The target is a PilZ domain-containing protein from Nocardia, possibly a single domain of it. The site combines a patch of beta strands with neighbouring loops and the N-terminal segment.

Target sequence: MTSPYLRIPIDADQGFPQAVRIALGQRIYVLSFSVTVTDETLLASDKPLSLPRPGAYLVLDVSAEQAQGTRILFHRKLVPSLEYGAHELGLVFTELAVHPRNLNGAGAFGSVVTGGVVTRWAS

Starting nanobody: QLQLVESGGGLVQAGGSMRLSCAASGFSSIMSMGWHRQAPGKQRELVAKIVLGFLLYDDSVKGRFTISRDNTKNTVYLQMNSLKVEDTAVYYCAAKAFSGGFLGDYWGQGTQVTVSS

Predicted starting complex, target first:
């Protein structure tokens, strides 16, 4: 039996940085997405930038909210198709593209982040 | 006990078709299942996999191979059409899954696929 998975409910056109909260079992996880750009010439692009690329990448931070505070589970640059383990979570992303205009706010500029999460617990 | 059991391999003529099956048992949660292959003298390479509902194919098999899953069980299938001699390899079922609290990689024993000209 394959455990159910959750499609990560992120709308990349809402801009970066951004965070989503997901509930799995009796735990709340916060997934925070941020974009690093080290080659500022990329900011002139009029199209979404596929990530990672030389000079730009997307970082995911995952934490679990607990009664006694926050537990850090994951801090990595995201690469499409890599299957990540983050303690009790499994994560994969298949599309990562960010339009430079979404670095400063929301807009329908064609950014996309597609991914899913599974937990070790059966649902 | 944790198992990935392949079936369906064998000898087939070029241009033919073959279907591989892989059944998984004993895992608490499966993130991905799919197929890798290893030809003599080459490194093992991904063929196709299902990762959390996403389908991933190597470019060399797109349009010829189809991976699918039986929704009622932990079984994946690889339908291989328009087979070429270059597809000859040992095909391994692989899974990334939780067992005992950790996400790990698991492999089947492999099944030989031989495509004759």
């Amino acid at each position: 039996m394959t455990s159910p998975y959750l499609r990560i409910p992120i709308d990349a056109d809402q801009g970066f940085p951004q965070a989503v909260r997901i509930a799995l079992g009796q735990r709340i996880y916060v997934l925070s997405f941020s974009v690093t750009v080290t080659d500022e010439t990329l900011l002139a692009s009029d199209k979404p930038l596929s990530l990672p690329r030389p000079g730009a990448y997307l970082v995911l931070d995952v934490s679990a909210e607990q009664a006694q505070g926050t537990r850090i589970l994951f801090h990595r640059k995201l690469v499409p198709s890599l299957e990540y383990g983050a303690h009790e979570l499994g994560l994969v992303f298949t599309e990562l593209a960010v339009h430079p205009r979404n670095l400063n706010g929301a807009g329908a500029f064609g950014s996309v982040v597609t991914g899913g999460v599974v937990t070790r617990w059966a649902s | 006990q944790l198992q990935l059991v392949e079936s369906g391999g064998g000898l087939v003529q070029a241009g033919g078709s073959m279907r591989l099956s892989c059944a998984a048992s004993g895992f608490s949660s499966i993130m991905s299942m799919g197929w890798h292959r290893q030809a003599p003298g080459k490194q093992r390479e991904l063929v196709a996999k299902i990762v959390l509902g996403f389908l991933l194919y190597d470019d060399s098999v797109k349009g010829r191979f189809t991976i699918s899953r039986d929704n009622t069980k932990n079984t994946v299938y690889l339908q291989m059409n328009s087979l070429k001699v270059e597809d000859t390899a040992v095909y391994y079922c692989a899974a990334k899954a939780f067992s005992g609290g950790f996400l790990g990689d698991y492999w089947g024993q492999g099944t030989q696929v031989t495509v004759s000209s």

All structures and binding outcomes here are computed, not measured. Numbering runs sequentially along each chain, without an antibody scheme. Mutated residues are the binder's, and the partners they touch are the target's.

Step 1 changes serine 29 to methionine and methionine 31 to histidine in CDR1. Ser29 hydrogen-bonds to Ser3 and the Thr119 backbone, while Met31 lies against Glu83, Gly90, Leu91, Val92 and Val118. The complex is predicted to be far less stable, and the starting design stays. No reliable pose emerges, perhaps because histidine is too polar for that largely nonpolar patch.

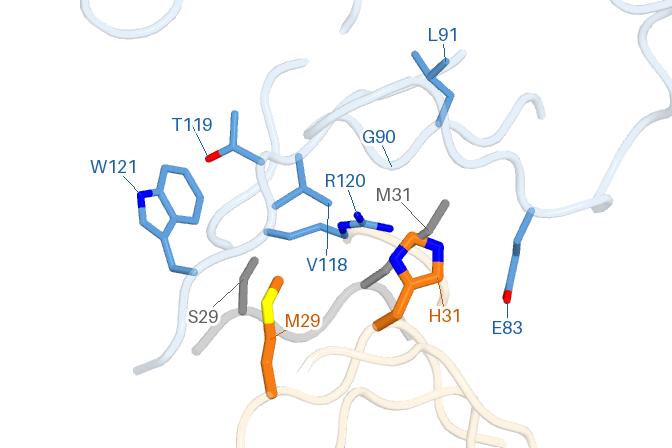
Methionine 31 to histidine and serine 29 to methionine, with old side chains gray, new ones orange and target residues, including Glu83, Val118 and Arg120, blue. Throughout, dashed lines are the polar contacts of just the one model drawn; the text follows the consensus of the predictions, so the two can differ.

Step 2 changes glycine 53 to glutamate in CDR2 and glycine 104 to lysine in CDR3. Gly53 grazes Tyr5, and Gly104 has no lasting partner. Predicted affinity improves, and both mutations carry forward. Glu53 rests on Tyr5 and forms a salt bridge with Arg7, while Lys104 stays unengaged. The charge pair is a plausible cause, though neither mutation is tested alone.

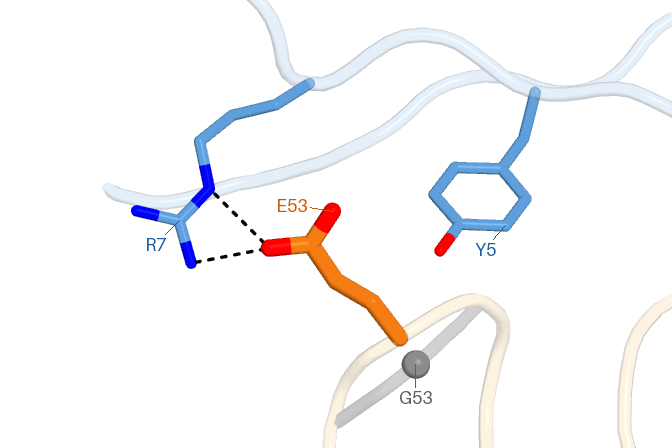
Glycine 53 to glutamate, with target Tyr5 and Arg7.

Step 3 changes isoleucine 30 to leucine in CDR1 and glycine 101 to histidine in CDR3. Ile30 touches Met1 and hydrogen-bonds through its backbone to Met1 and Ser3; Gly101 skims His87 and Arg120. The modelled hold stays about as it was, and neither is kept. Leu30 retains Met1 without the hydrogen bonds, suggesting they matter little, and His101 remains peripheral.

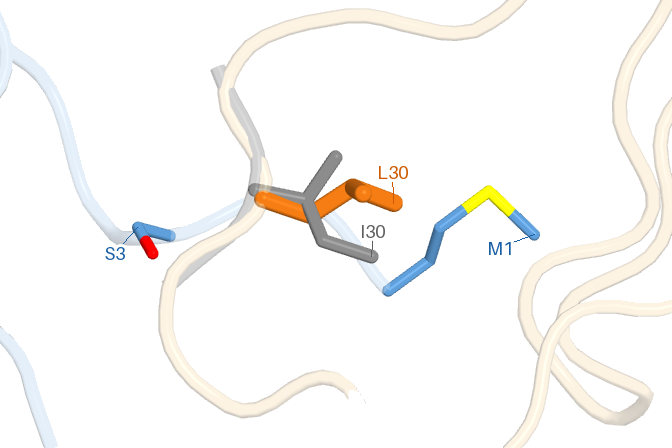
Isoleucine 30 to leucine, with target Met1 and Ser3.

Step 4 changes serine 29 to phenylalanine and isoleucine 30 to histidine. Both original residues bond to Ser3, and Ile30 also to Met1. Predicted binding is essentially unaltered, and the pair is set aside. Phe29 leans on Thr2 and Ser3, while His30 makes no lasting contact, so this edge seems tolerant.

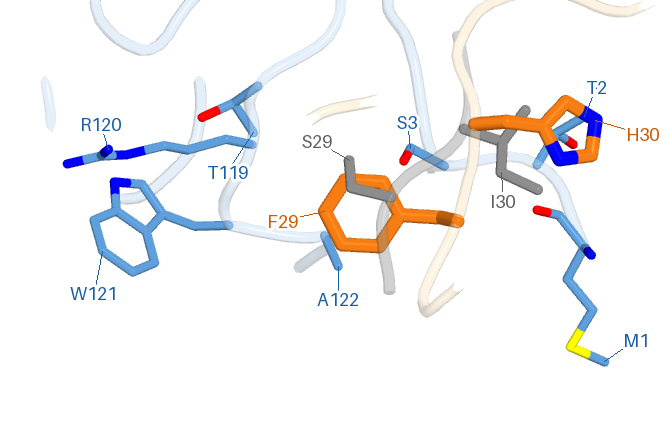
Serine 29 to phenylalanine and isoleucine 30 to histidine, with target Met1, Thr2, Ser3 and Arg120.

Step 5 changes phenylalanine 54 to tryptophan in CDR2 and phenylalanine 98 to arginine in CDR3. Phe54 covers Val92, Thr94, Thr114 and Gly115; Phe98 sits against Glu88, Leu89, Thr119 and Arg120. The modelled complex is far less stable. Trp54 keeps its partners and adds Gly116, whereas Arg98 bonds to the Glu88 backbone but leaves Leu89, Thr119 and Arg120. A positive charge near target Arg120 may be costly, as may tryptophan's bulk.

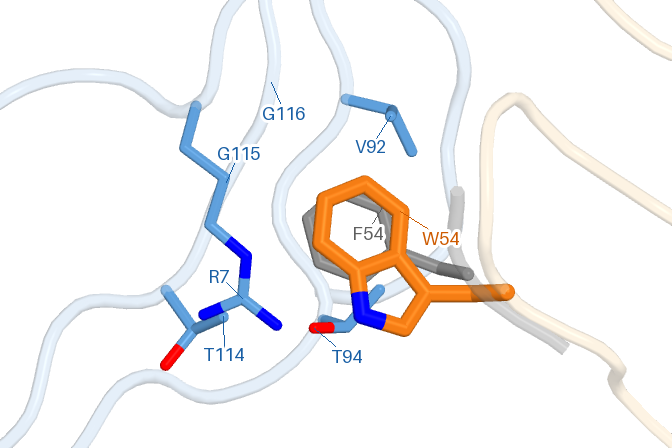
Phenylalanine 54 to tryptophan, with target Val92, Thr94 and Thr114 through Gly116.

Step 6 changes leucine 52 to phenylalanine in CDR2 and phenylalanine 98 to tyrosine. Leu52 nestles among Tyr5, Val92 and Gly116 through Val118, and Phe98 adjoins Leu89 and Arg120. Predicted affinity is sharply reduced. Phe52 keeps the same neighbours, Tyr98 bonds to the backbone of Glu88 through Gly90, and binder Met31 loses Val92 and Val118. The larger side chains may disturb nonpolar packing more than hydrogen bonds can repay.

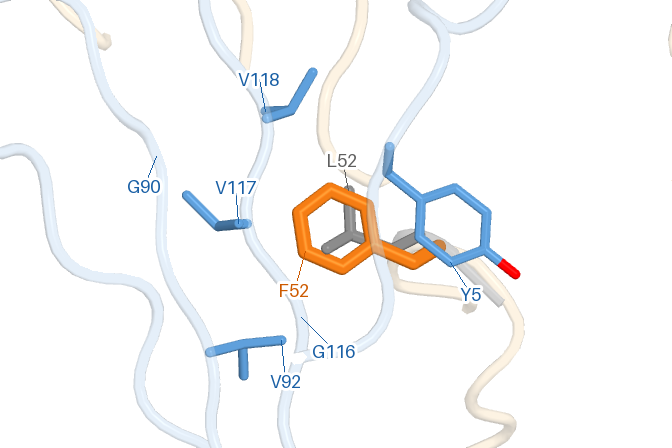
Leucine 52 to phenylalanine, with target Tyr5, Val92 and Gly116 through Val118.

Step 7 changes isoleucine 30 to tyrosine, beside target Met1, and phenylalanine 54 to aspartate, over target Val92 and Thr114. This leaves the predicted hold far looser than in the best design so far. Tyr30 lies along Met1 through Ser3, but Asp54 reaches only Thr94. Since position 30 tolerates other residues, trading a ring for a small charged group on the strands is the likelier cause.

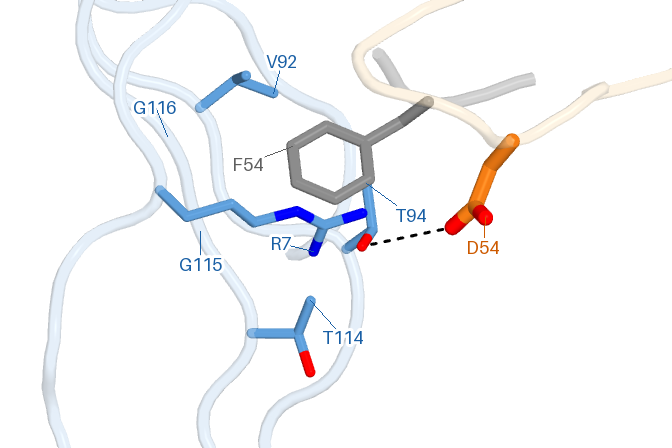
Phenylalanine 54 to aspartate, with target Val92, Thr94 and Thr114.

Step 8 changes isoleucine 30 to histidine and, in CDR2, lysine 49 to tyrosine. Ile30 meets Met1 and Ser3; Lys49 forms a salt bridge with Glu83 and bonds to the Ser81 backbone. Computed binding is greatly reduced, with no dependable pose. His30 is tolerated in step 4, which points to the lost lysine charge or the added ring.

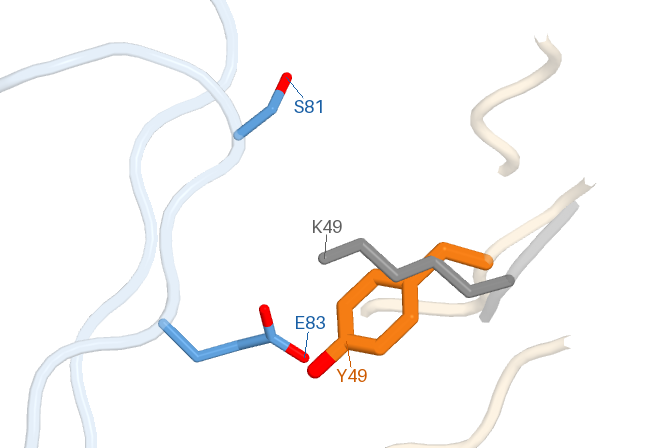
Lysine 49 to tyrosine, overlaid on the earlier design's pose, with target Ser81 and Glu83.

Step 9 changes serine 32 to arginine in CDR1 and glycine 101 to glutamate. Ser32 hydrogen-bonds to Glu83, and Gly101 brushes His87 and Arg120. The predicted complex is about equally stable, and neither is adopted. Arg32 forms a salt bridge with Glu83, while Glu101 stays marginal. With binder Lys49 and Lys96 already there, another positive charge may add little.

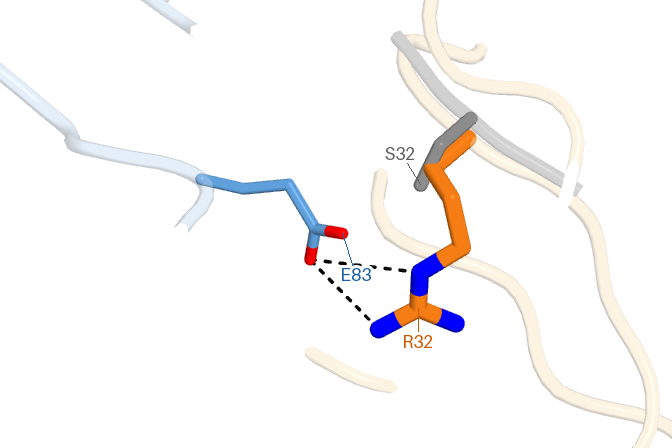
Serine 32 to arginine, with target Glu83.

Step 10 changes methionine 31 to threonine and phenylalanine 98 to alanine. Together the original residues cover target Glu88 through Val92. Expected affinity falls steeply, and the binder cannot be placed with confidence. Shortening both side chains probably removes too much nonpolar surface.

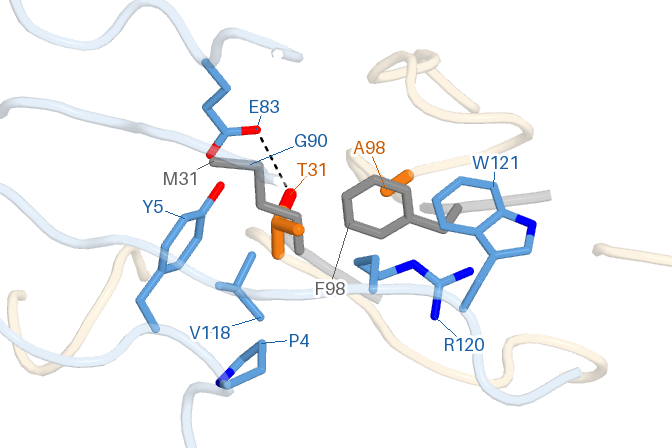
Methionine 31 to threonine and phenylalanine 98 to alanine, with target Glu83, Gly90, Val118 and Arg120.

Step 11 changes phenylalanine 98 to leucine and glycine 101 to aspartate. Phe98 presses against Arg120 and its neighbours, which Gly101 scarcely reaches. The modelled hold becomes far looser. Leu98 exchanges Glu88 for Gly90, Asp101 forms a salt bridge with Arg120, and binder Lys49 and Val51 lose packing against Glu83. The new bridge apparently cannot offset the missing ring or the shifted fit.

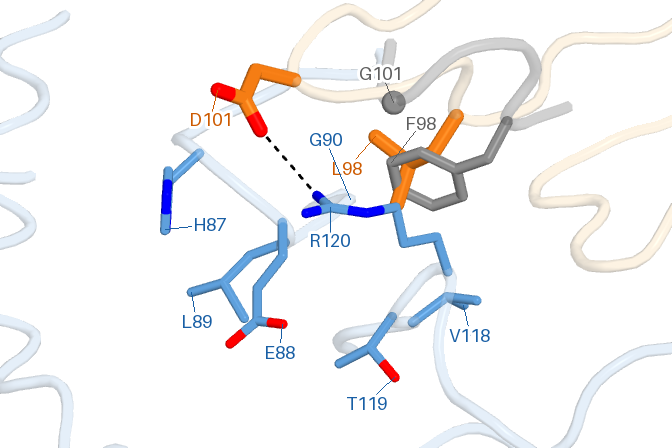
Phenylalanine 98 to leucine and glycine 101 to aspartate, with target His87 through Gly90 and Arg120.

Step 12 changes glutamate 53 to tyrosine and, in CDR3, lysine 96 to glutamine. Glu53 pairs with Arg7, and Lys96 rests against Glu83. Predicted binding is much reduced. Tyr53 bonds to Ser3 and the Tyr5 backbone and lines Tyr5 through Arg7, while Gln96 hardly reaches Glu83. Removing two charges that complement the target likely outweighs the added contacts.

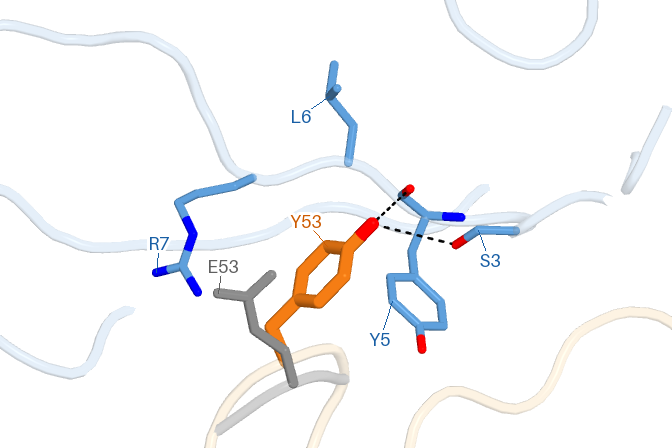
Glutamate 53 to tyrosine, with target Ser3, Tyr5, Leu6 and Arg7.

Step 13 changes methionine 31 to phenylalanine and lysine 96 to arginine. Both original residues touch Glu83, and Met31 also spans the strands. The computed complex is less stable. Arg96 gains a salt bridge with Glu83, but Phe31 misses Val92. A rigid ring may fit less well than flexible methionine, though arginine could share the blame.

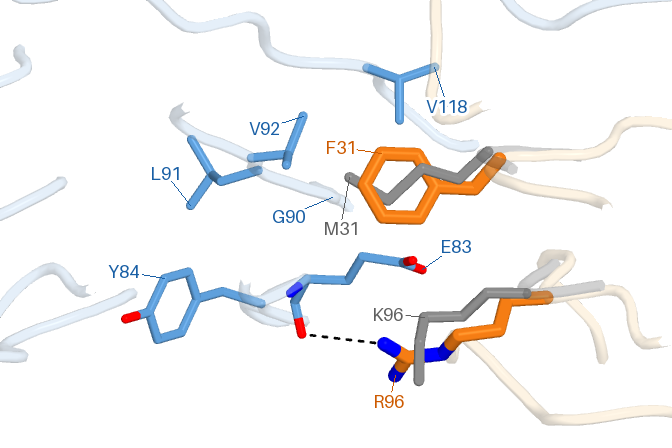
Methionine 31 to phenylalanine and lysine 96 to arginine, with target Glu83, Val92 and Val118.

Step 14 changes methionine 31 to valine and, in CDR2, leucine 56 to serine. Met31 extends to Val92 and Val118, and Leu56 touches Ser81. Predicted affinity is greatly reduced, and no trustworthy pose results. Valine may be too short and branched, although losing the leucine could also matter.

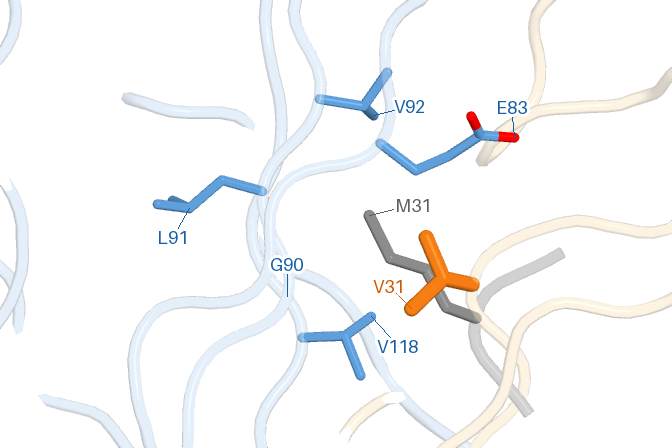
Methionine 31 to valine, with target Glu83, Gly90 through Val92 and Val118.

Step 15 changes leucine 52 to phenylalanine, between target Tyr5 and the strands, and lysine 96 to tyrosine, against target Glu83. This leaves the predicted hold looser. Both rings keep the old partners, but binder Lys49 and Leu56 lose Ser81, and binder Phe54 loses Gly115. Crowding at 52 or lost charge at 96 could be responsible.

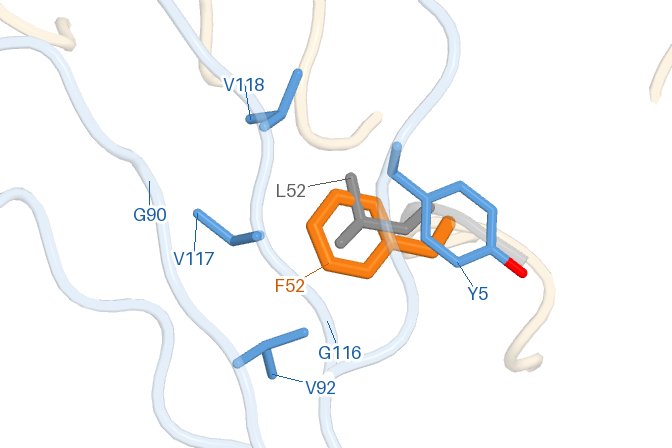
Leucine 52 to phenylalanine, with target Tyr5, Val92 and Val118.

Step 16, still building on step 2, changes serine 29 to aspartate and, in CDR3, phenylalanine 102 to glycine. Ser29 bonds to Ser3, and Phe102 has no consistent partner. Predicted binding is enhanced, and both mutations are kept. Asp29 retains the bond, Gly102 grazes Arg120, binder Phe98 gains Val118, and the backbone of binder Gly100 bonds to Arg120. Glycine may let CDR3 settle closer, but the two effects cannot be separated.

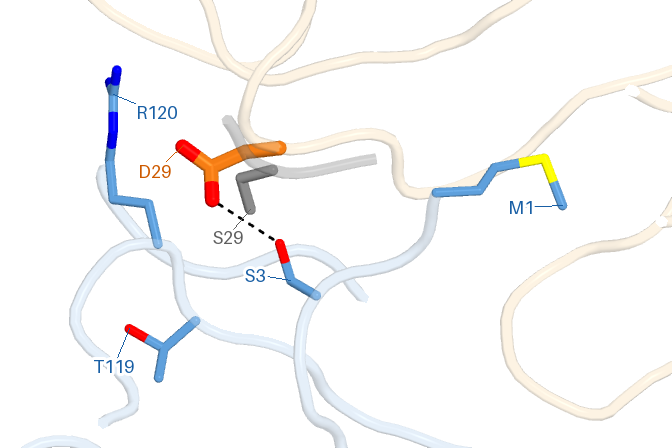
Serine 29 to aspartate, with target Met1, Ser3, Thr119 and Arg120.

The best design overall carries Asp29, Glu53, Gly102 and Lys104. Its interface is modelled with confidence, and it is predicted to bind far better than the start.

Final sequence: QLQLVESGGGLVQAGGSMRLSCAASGFSDIMSMGWHRQAPGKQRELVAKIVLEFLLYDDSVKGRFTISRDNTKNTVYLQMNSLKVEDTAVYYCAAKAFSGGGLKDYWGQGTQVTVSS

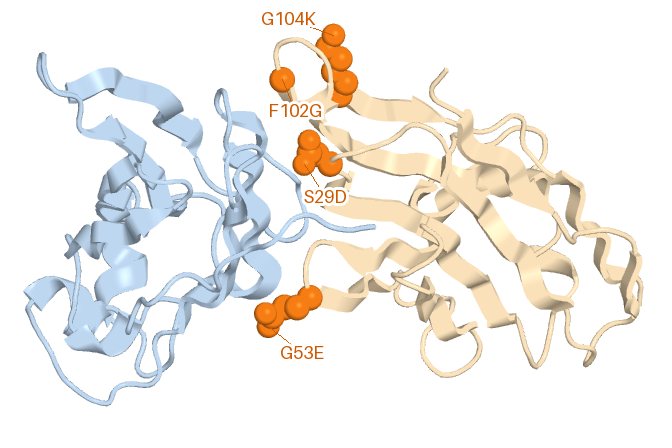
The final complex, with the target pale blue, the binder pale orange and side chains that differ from the start as orange spheres.

For this target, the predictions favor a closely fitted nonpolar core on the binder: flexible methionine at 31, leucine at 52, and phenylalanine at 54 and 98, covering target Leu89, Val92 and Val118. Around it they favor complementary charges, with binder Lys49 and Lys96 facing Glu83 and binder Glu53 facing Arg7, along with Asp29 and Gly102 in combination. Binder positions 30 and 32 appear permissive, as does 101 for histidine or glutamate. Because mutations come in pairs, these preferences are inferences. The predictions argue against shrinking, enlarging or adding polarity to the core, and against removing the flanking charges, even in exchange for new hydrogen bonds.